# A nanobody against ClpS

The starting design is a nanobody modelled against ClpS, the ATP-dependent Clp protease adapter protein, from an unclassified Rhizobium. All structures and effects here come from prediction, and no binding has been measured.

Target: MSDNDIALKPKARSKPKLDRPKLYKVILVNDDFTPREFVIMVLKAVFRMSEETGYRVMLTAHKLGTSVVVVCAKDIAETKAKEAVDFGKEAGFPLMFVTEPEE

Starting nanobody: QVQLVESGGGSVQAGGSLRLSCAASGNTSFINVVGWFRQAPGKEREGVAALLVFNGKTYYADSVKGRFTVSLDNAKNTVYLQMNSLKPEDTALYYCAASMGLLSGFLTNLGTIDYWGQGTQVTVSA

Structure prediction before any mutation:
């Protein structure tokens, strides 16, 4: 048992909400060169989307410039964004996913 | 699920040619990389050729470059391996393989392969 949990009212060690991981968005960035079918394939493979959801995410990025793909822990967001970008790199497309903190 | 069925194996004299086929069935929409591996008696399975599905770009083991060509017929969901100038050391059981993951590591790390065929025998006599 740690006195840190009691001493400072929700701020120290092992506290439930204390220091919980910040969540991060993975964001698809629109480009004019990556085929839409490829974007949808990556969304399905890396982010486990259905084809319908992948299509909607792709279309949102097309219309608005970006689309939020998923919100998750920082390490997972960065790993998945990198994997998705690597699919594009291997295929010769400028496919871009970025991460940023959710606020 | 994806199922891969190879055909086209057989016996041929050194210098000859064979064309292997691999018919893919099932839900192939997630497949990113397809290719061929081989296993000679007493040896470990090794990568031979790979193809990226979306752009058709191909990659080969050094031992087969210039002699083997991998190709894909999307209309038939069929992967081919054209093998020319065959040598006795090409004798092996040849496997079709497919991956939903990255090309990186496909030919060198068997753990990246999601689907395997049962293999077709190629025998090259001197």
């Amino acid at each position: 048992m740690s006195d840190n949990d009691i001493a400072l009212k929700p701020k120290a060690r092992s506290k439930p909400k204390l220091d919980r991981p910040k969540l991060y968005k993975v964001i698809l960035v629109n480009d004019d060169f990556t085929p839409r079918e490829f974007v949808i394939m990556v969304l399905k493979a890396v982010f486990r989307m259905s084809e319908e959801t992948g299509y909607r995410v792709m279309l949102t990025a097309h219309k608005l410039g970006t689309s939020v793909v998923v919100v998750c822990a920082k390490d997972i967001a960065e790993t998945k964004a990198k994997e998705a970008v690597d699919f594009g790199k291997e295929a010769g497309f400028p496919l871009m996913f970025v991460t940023e903190p959710e606020e | 699920q994806v199922q891969l069925v190879e055909s086209g194996g057989g016996s041929v004299q050194a210098g000859g040619s064979l064309r292997l086929s691999c018919a893919a069935s099932g839900n192939t929409s997630f497949i990113n990389v397809v290719g061929w591996f081989r296993q000679a008696p007493g040896k470990e399975r090794e990568g031979v050729a790979a193809l990226l599905v979306f752009n058709g770009k191909t990659y080969y083991a050094d031992s087969v470059k210039g002699r083997f060509t991998v190709s894909l017929d999307n209309a038939k969901n069929t992967v081919y391996l054209q093998m020319n100038s065959l040598k006795p050391e090409d004798t092996a059981l040849y496997y079709c393989a497919a991956s939903m993951g990255l090309l990186s590591g496909f030919l060198t790390n068997l753990g990246t392969i999601d689907y395997w065929g049962q293999g077709t025998q190629v025998t090259v006599s001197a």

Numbering runs sequentially along each chain, not by an antibody scheme. The binder's three CDR loops meet a mostly helical surface. In CDR1, F30 rests on target K44 and N32 on target F87. In CDR2, L52 touches target E90, F54 covers target E37, F38 and M41, and N55 hydrogen-bonds to the backbone of target A91. In CDR3, L102 lies across target D86, F87 and E90, while the backbones of L103 and S104 hydrogen-bond to that glutamate.

Each round makes one replacement in the binder and is compared with the best design so far. A replacement carries forward only where stated.

## CDR1 and CDR2 side chains

Problem 1. What does F54Y do in CDR2?

Solution. The design ranks far worse. Phenylalanine packs against target E37, F38 and M41, whereas tyrosine yields no reliable pose. Its hydroxyl may be hard to accommodate in this largely nonpolar patch.

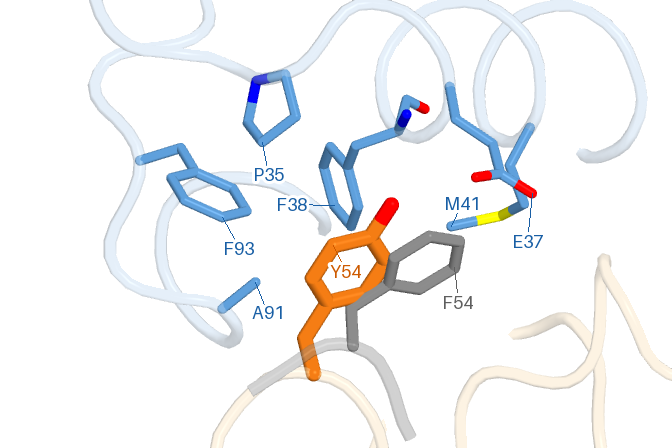
F54Y near target E37, F38 and M41, with the old side chain gray, the new one orange and target residues blue. Only one of the repeated predictions is pictured each time, with dashes for its possible hydrogen bonds; the text follows the consensus of the predictions, so the two can differ.

Problem 2. How does F30S fare in CDR1?

Solution. Predicted binding is essentially unchanged. Contact shifts from target K44 to A45, suggesting that the ring contributes little in this design.

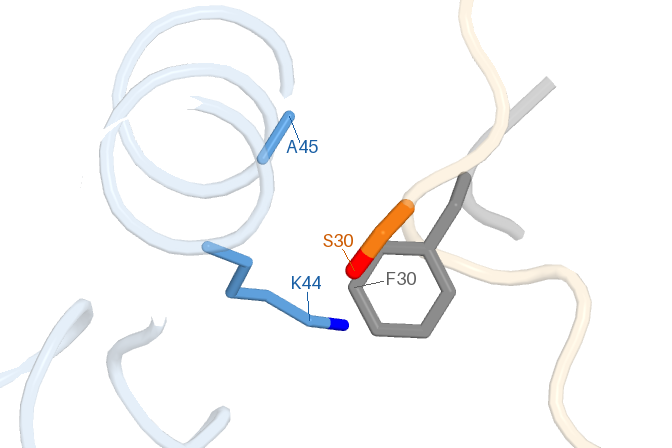
F30S with target K44 and A45.

Problem 3. Does L52I matter in CDR2?

Solution. It ranks about the same. These similarly sized, nonpolar side chains both lean on target E90.

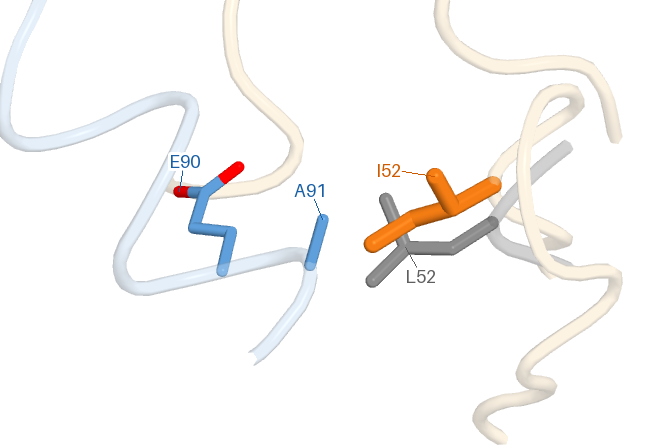
L52I with target E90 and A91.

## The CDR3 backbone

Problem 4. What follows from L103N in CDR3?

Solution. Predicted binding is sharply reduced. Leucine's backbone bonds to target E90, but the asparagine variant cannot be placed with confidence. The side chain may influence the loop's shape.

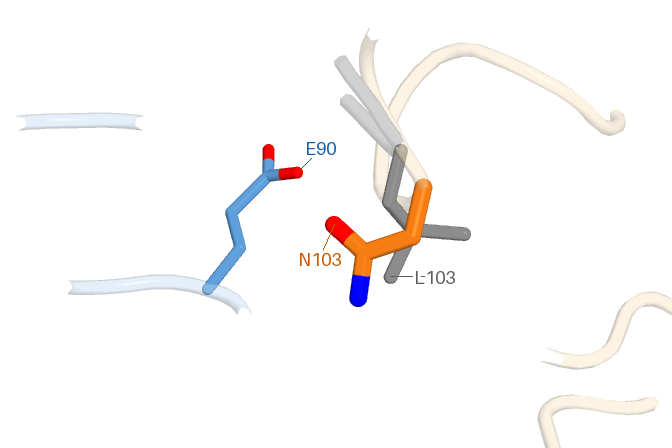
L103N, overlaid on the earlier design's pose, with target E90.

Problem 5. And S104Y, next door?

Solution. This is expected to hurt. Serine's backbone also bonds to target E90, and with tyrosine the pose becomes uncertain. Perhaps the ring is too bulky here.

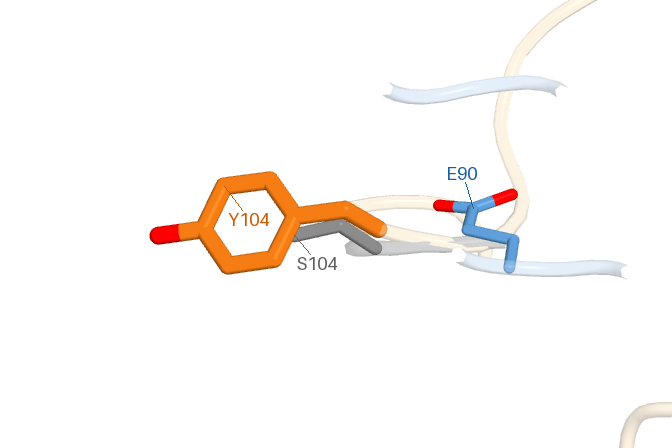
S104Y with target E90.

## CDR2 at a helix end

Problem 6. What happens with N55F in CDR2?

Solution. It ranks far worse. Asparagine bonds to the backbone of target A91, while phenylalanine gives no dependable pose. The ring cannot make that bond and may crowd the helix end.

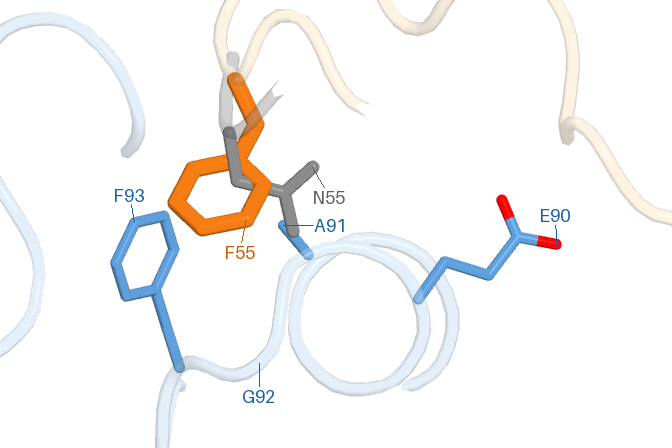
N55F with target E90, A91, G92 and F93.

Problem 7. What about N55S at the same spot?

Solution. Predicted binding is improved, and N55S carries forward. Packing against target A91 takes the place of the hydrogen bond in this model. The shorter side chain probably fits more snugly.

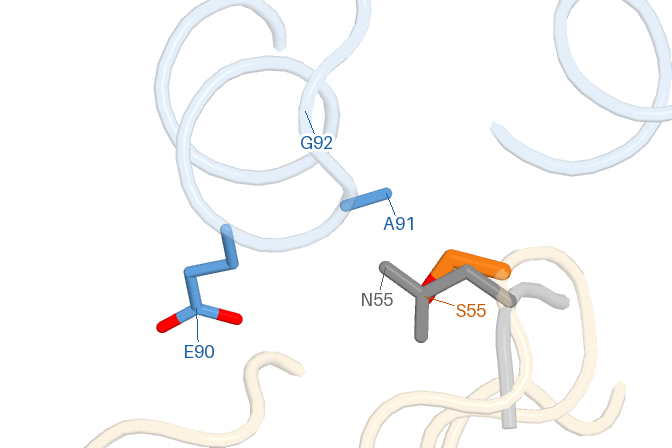
N55S with target E90, A91 and G92.

## The flanks of the site

Problem 8. How does S29R affect CDR1?

Solution. The design ranks better, so S29R stays. Serine hydrogen-bonds to target K44, whereas the long, positive arginine forms salt bridges with target E37 and E51 and packs against the latter. Binder F30 also gains target M41 and E51, and binder F54 gains target F93. Charge pairing seems to settle the neighbouring rings.

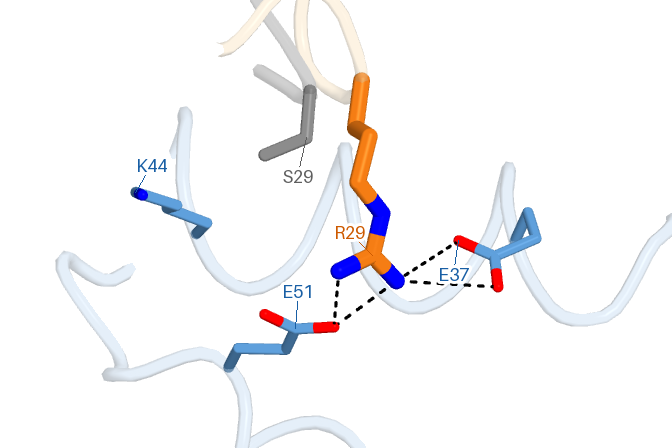
S29R with target E37, K44 and E51.

Problem 9. What does G105R do in CDR3?

Solution. It is expected to help and joins the best design so far. Glycine has no lasting contact, but arginine reaches target E83 to form a salt bridge. Binder S104 adds a hydrogen bond to target E90, so the loop may be better anchored.

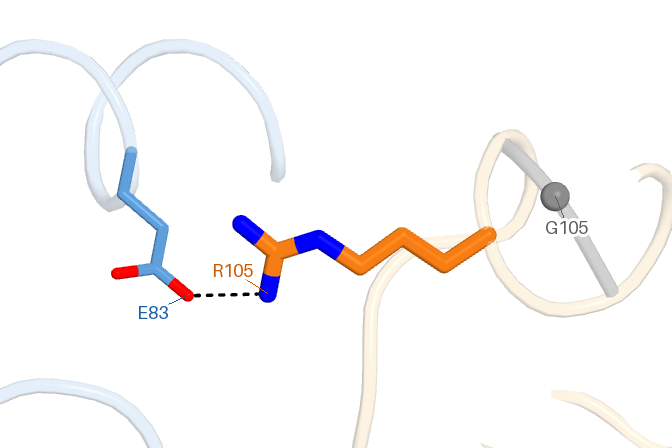
G105R with target E83.

## Across CDR2 and CDR3

Problem 10. How does F54V fare in CDR2?

Solution. Predicted binding is reduced. Valine retains target F38 and F93 but loses E37 and M41, and binder S55 stops packing on target A91. Valine appears too small to cover this patch.

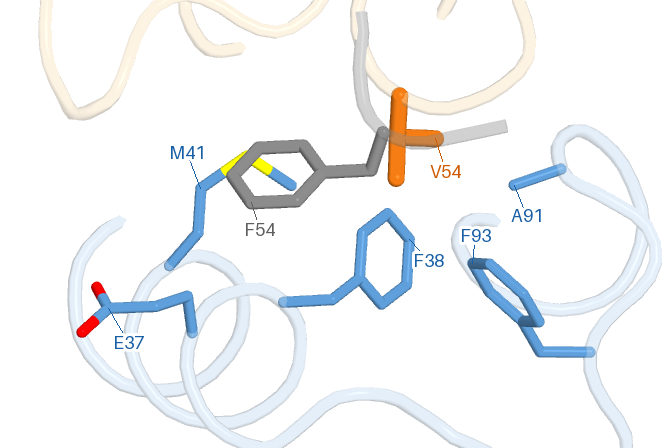
F54V with target E37, F38, M41 and F93.

Problem 11. What comes of L103R in CDR3?

Solution. It ranks far worse. The backbone bond to target E90 survives, so the contacts do not explain the drop.

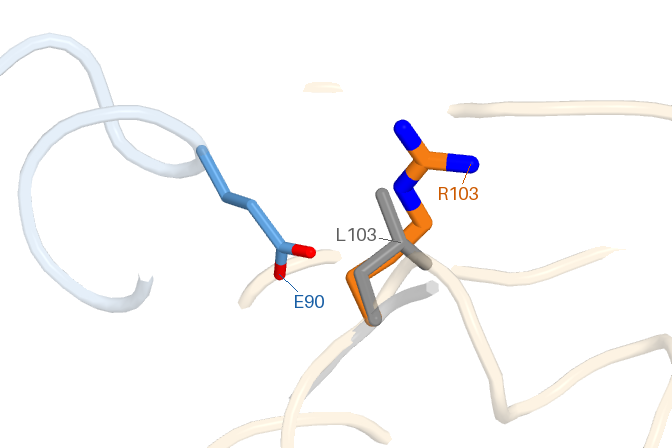
L103R with target E90.

Problem 12. What is the effect of L102F in CDR3?

Solution. This is expected to hurt badly. The ring keeps leucine's contacts with target D86, F87 and E90 and adds E83, while binder M100 gains target K44 and A45. However, binder R105 loses its salt bridge to target E83, possibly displaced by the ring.

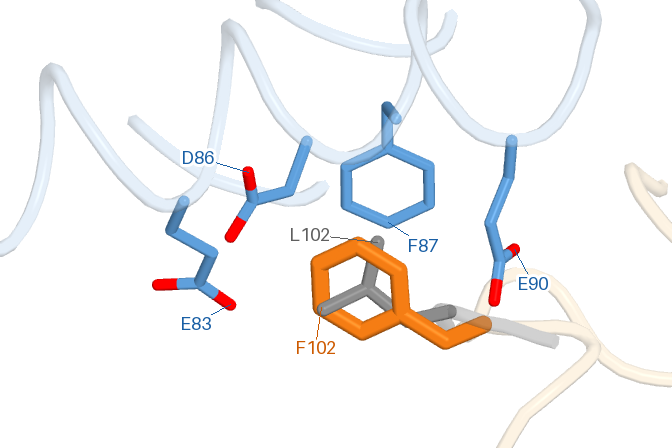
L102F with target E83, D86, F87 and E90.

Problem 13. What does S55G do in CDR2?

Solution. Predicted binding is greatly reduced. In the best design so far, serine both packs on target A91 and bonds to its backbone. Glycine only grazes that residue and may also loosen the loop.

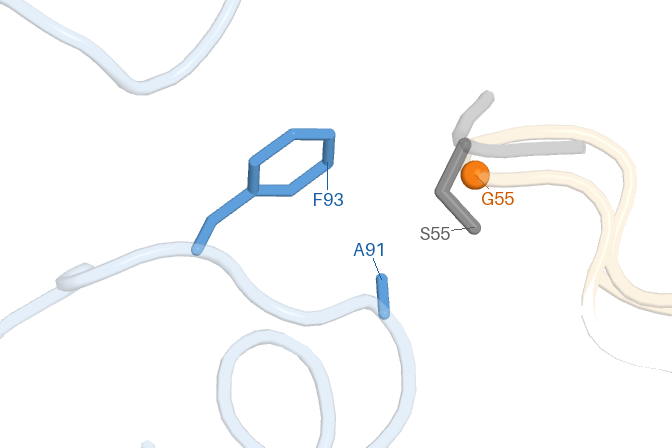
S55G with target A91 and F93.

Problem 14. How does S55A compare?

Solution. It ranks about level with serine, which stays. Alanine loses the hydrogen bond but still packs on target A91. A small side chain's fit therefore seems to matter more than the bond.

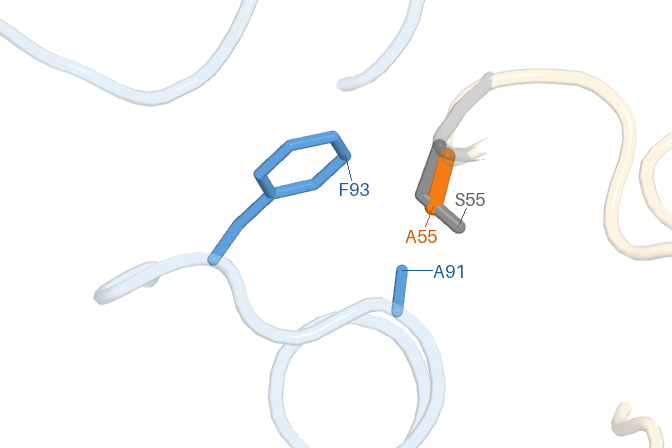
S55A with target A91 and F93.

Problem 15. What happens with L103Y in CDR3?

Solution. The design ranks far worse, although the backbone bond to target E90 remains. Again the contacts offer no explanation. With amide, charged and aromatic replacements all faring poorly, leucine may be supporting the loop itself.

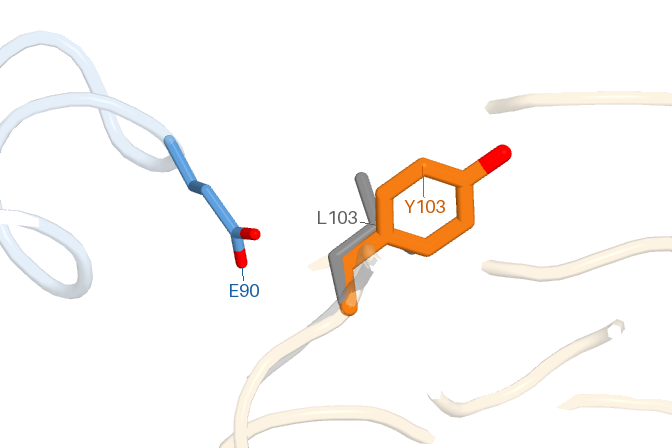
L103Y with target E90.

Problem 16. And L102Y, one position earlier?

Solution. Predicted binding is sharply reduced. Tyrosine keeps leucine's contacts, packs on target E83 and bonds to its backbone, yet binder R105 loses its salt bridge there. Both rings tried at this position seem to compete with the arginine.

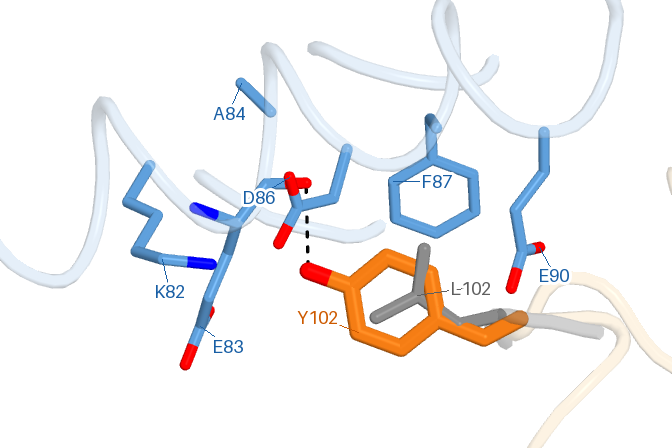
L102Y with target E83, D86, F87 and E90.

## CDR1 and the neighbouring part of CDR3

Problem 17. What does F30L do in CDR1?

Solution. It ranks worse. Phenylalanine now spans target I40, M41, K44 and E51, while leucine retains only K44. Binder R29 also loses its bridge to target E37. Given the neutral F30S in round 2, the ring seems to matter once R29 is beside it.

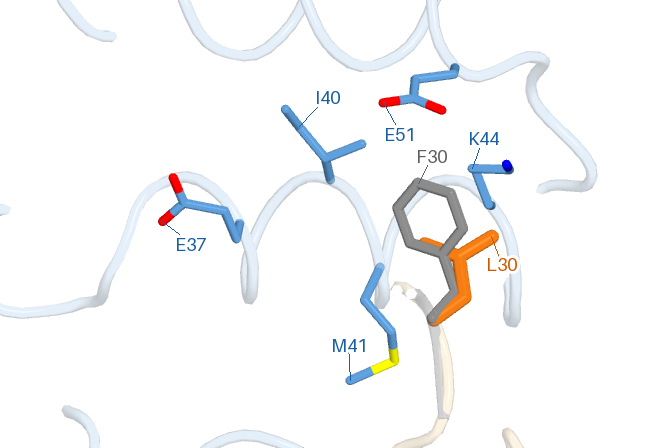
F30L with target E37, I40, M41, K44 and E51.

Problem 18. How does R29D fare in CDR1?

Solution. It is expected to hurt. The salt bridges to target E37 and E51 vanish, and aspartate sits near E51, which probably repels it. Binder F30 also loses target I40, M41 and E51.

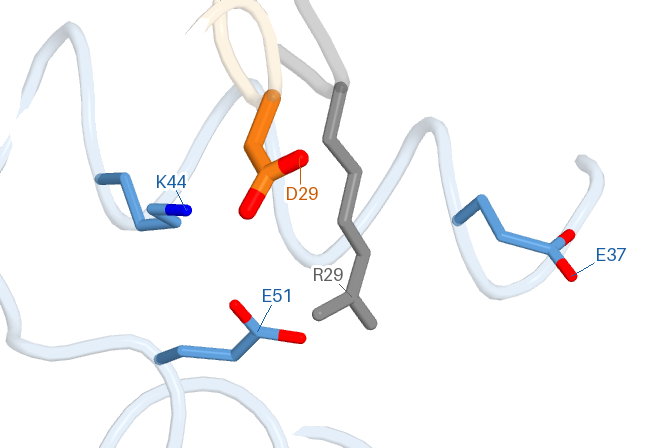
R29D with target E37, K44 and E51.

Problem 19. What does G101S do in CDR3?

Solution. Predicted binding is about unchanged. Either residue merely brushes target F87. Binder M100 gains contact with target K44 and A45, without evident benefit.

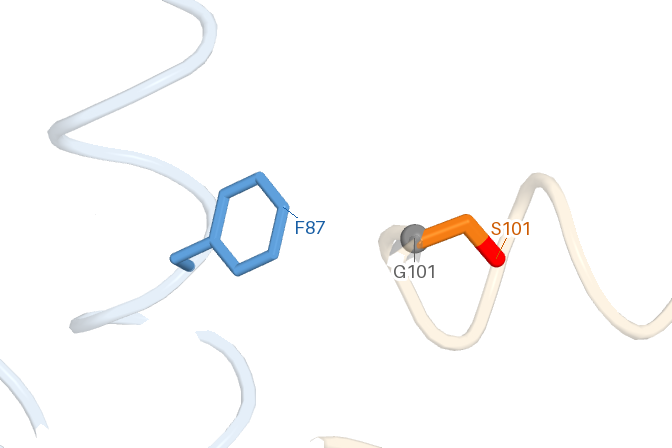
G101S with target F87.

## The whole interface

The best design overall carries N55S, S29R and G105R. It ranks far better than the start, and its interface is predicted with confidence.

Final nanobody: QVQLVESGGGSVQAGGSLRLSCAASGNTRFINVVGWFRQAPGKEREGVAALLVFSGKTYYADSVKGRFTVSLDNAKNTVYLQMNSLKPEDTALYYCAASMGLLSRFLTNLGTIDYWGQGTQVTVSA

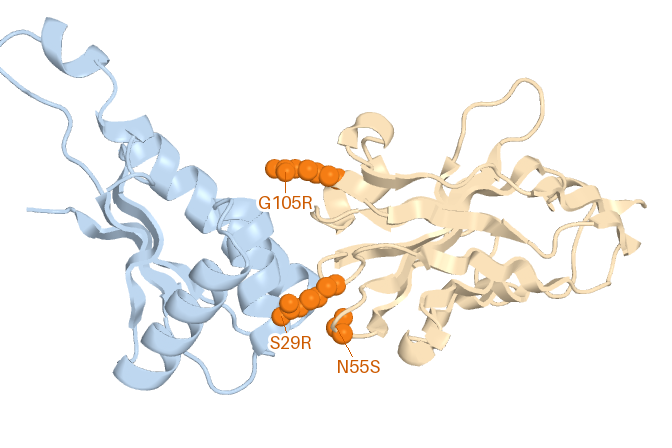
The final complex, with the target pale blue, the binder pale orange and side chains that differ from the start as orange spheres.

The predictions favor nonpolar packing flanked by positive charge. Binder F54 covers target E37, F38, M41 and F93, and does better than tyrosine or valine. Binder R29 pairs with target E37 and E51, and in its company phenylalanine is preferred at 30. On the other flank, binder R105 pairs with target E83.

Beside target A91, the predictions favor serine or alanine at binder position 55. Around target E90, they favor leucine at 102 and 103 and serine at 104, with the backbones of the last two bonding to that glutamate. Isoleucine at 52 and serine at 101 make little difference.

The models argue against an acidic residue at 29, glycine at 55, rings at 55, 102 or 104, and asparagine, arginine or tyrosine at 103. Extra contacts are not enough in themselves: the variants that add them while losing the salt bridge to target E83 rank far worse.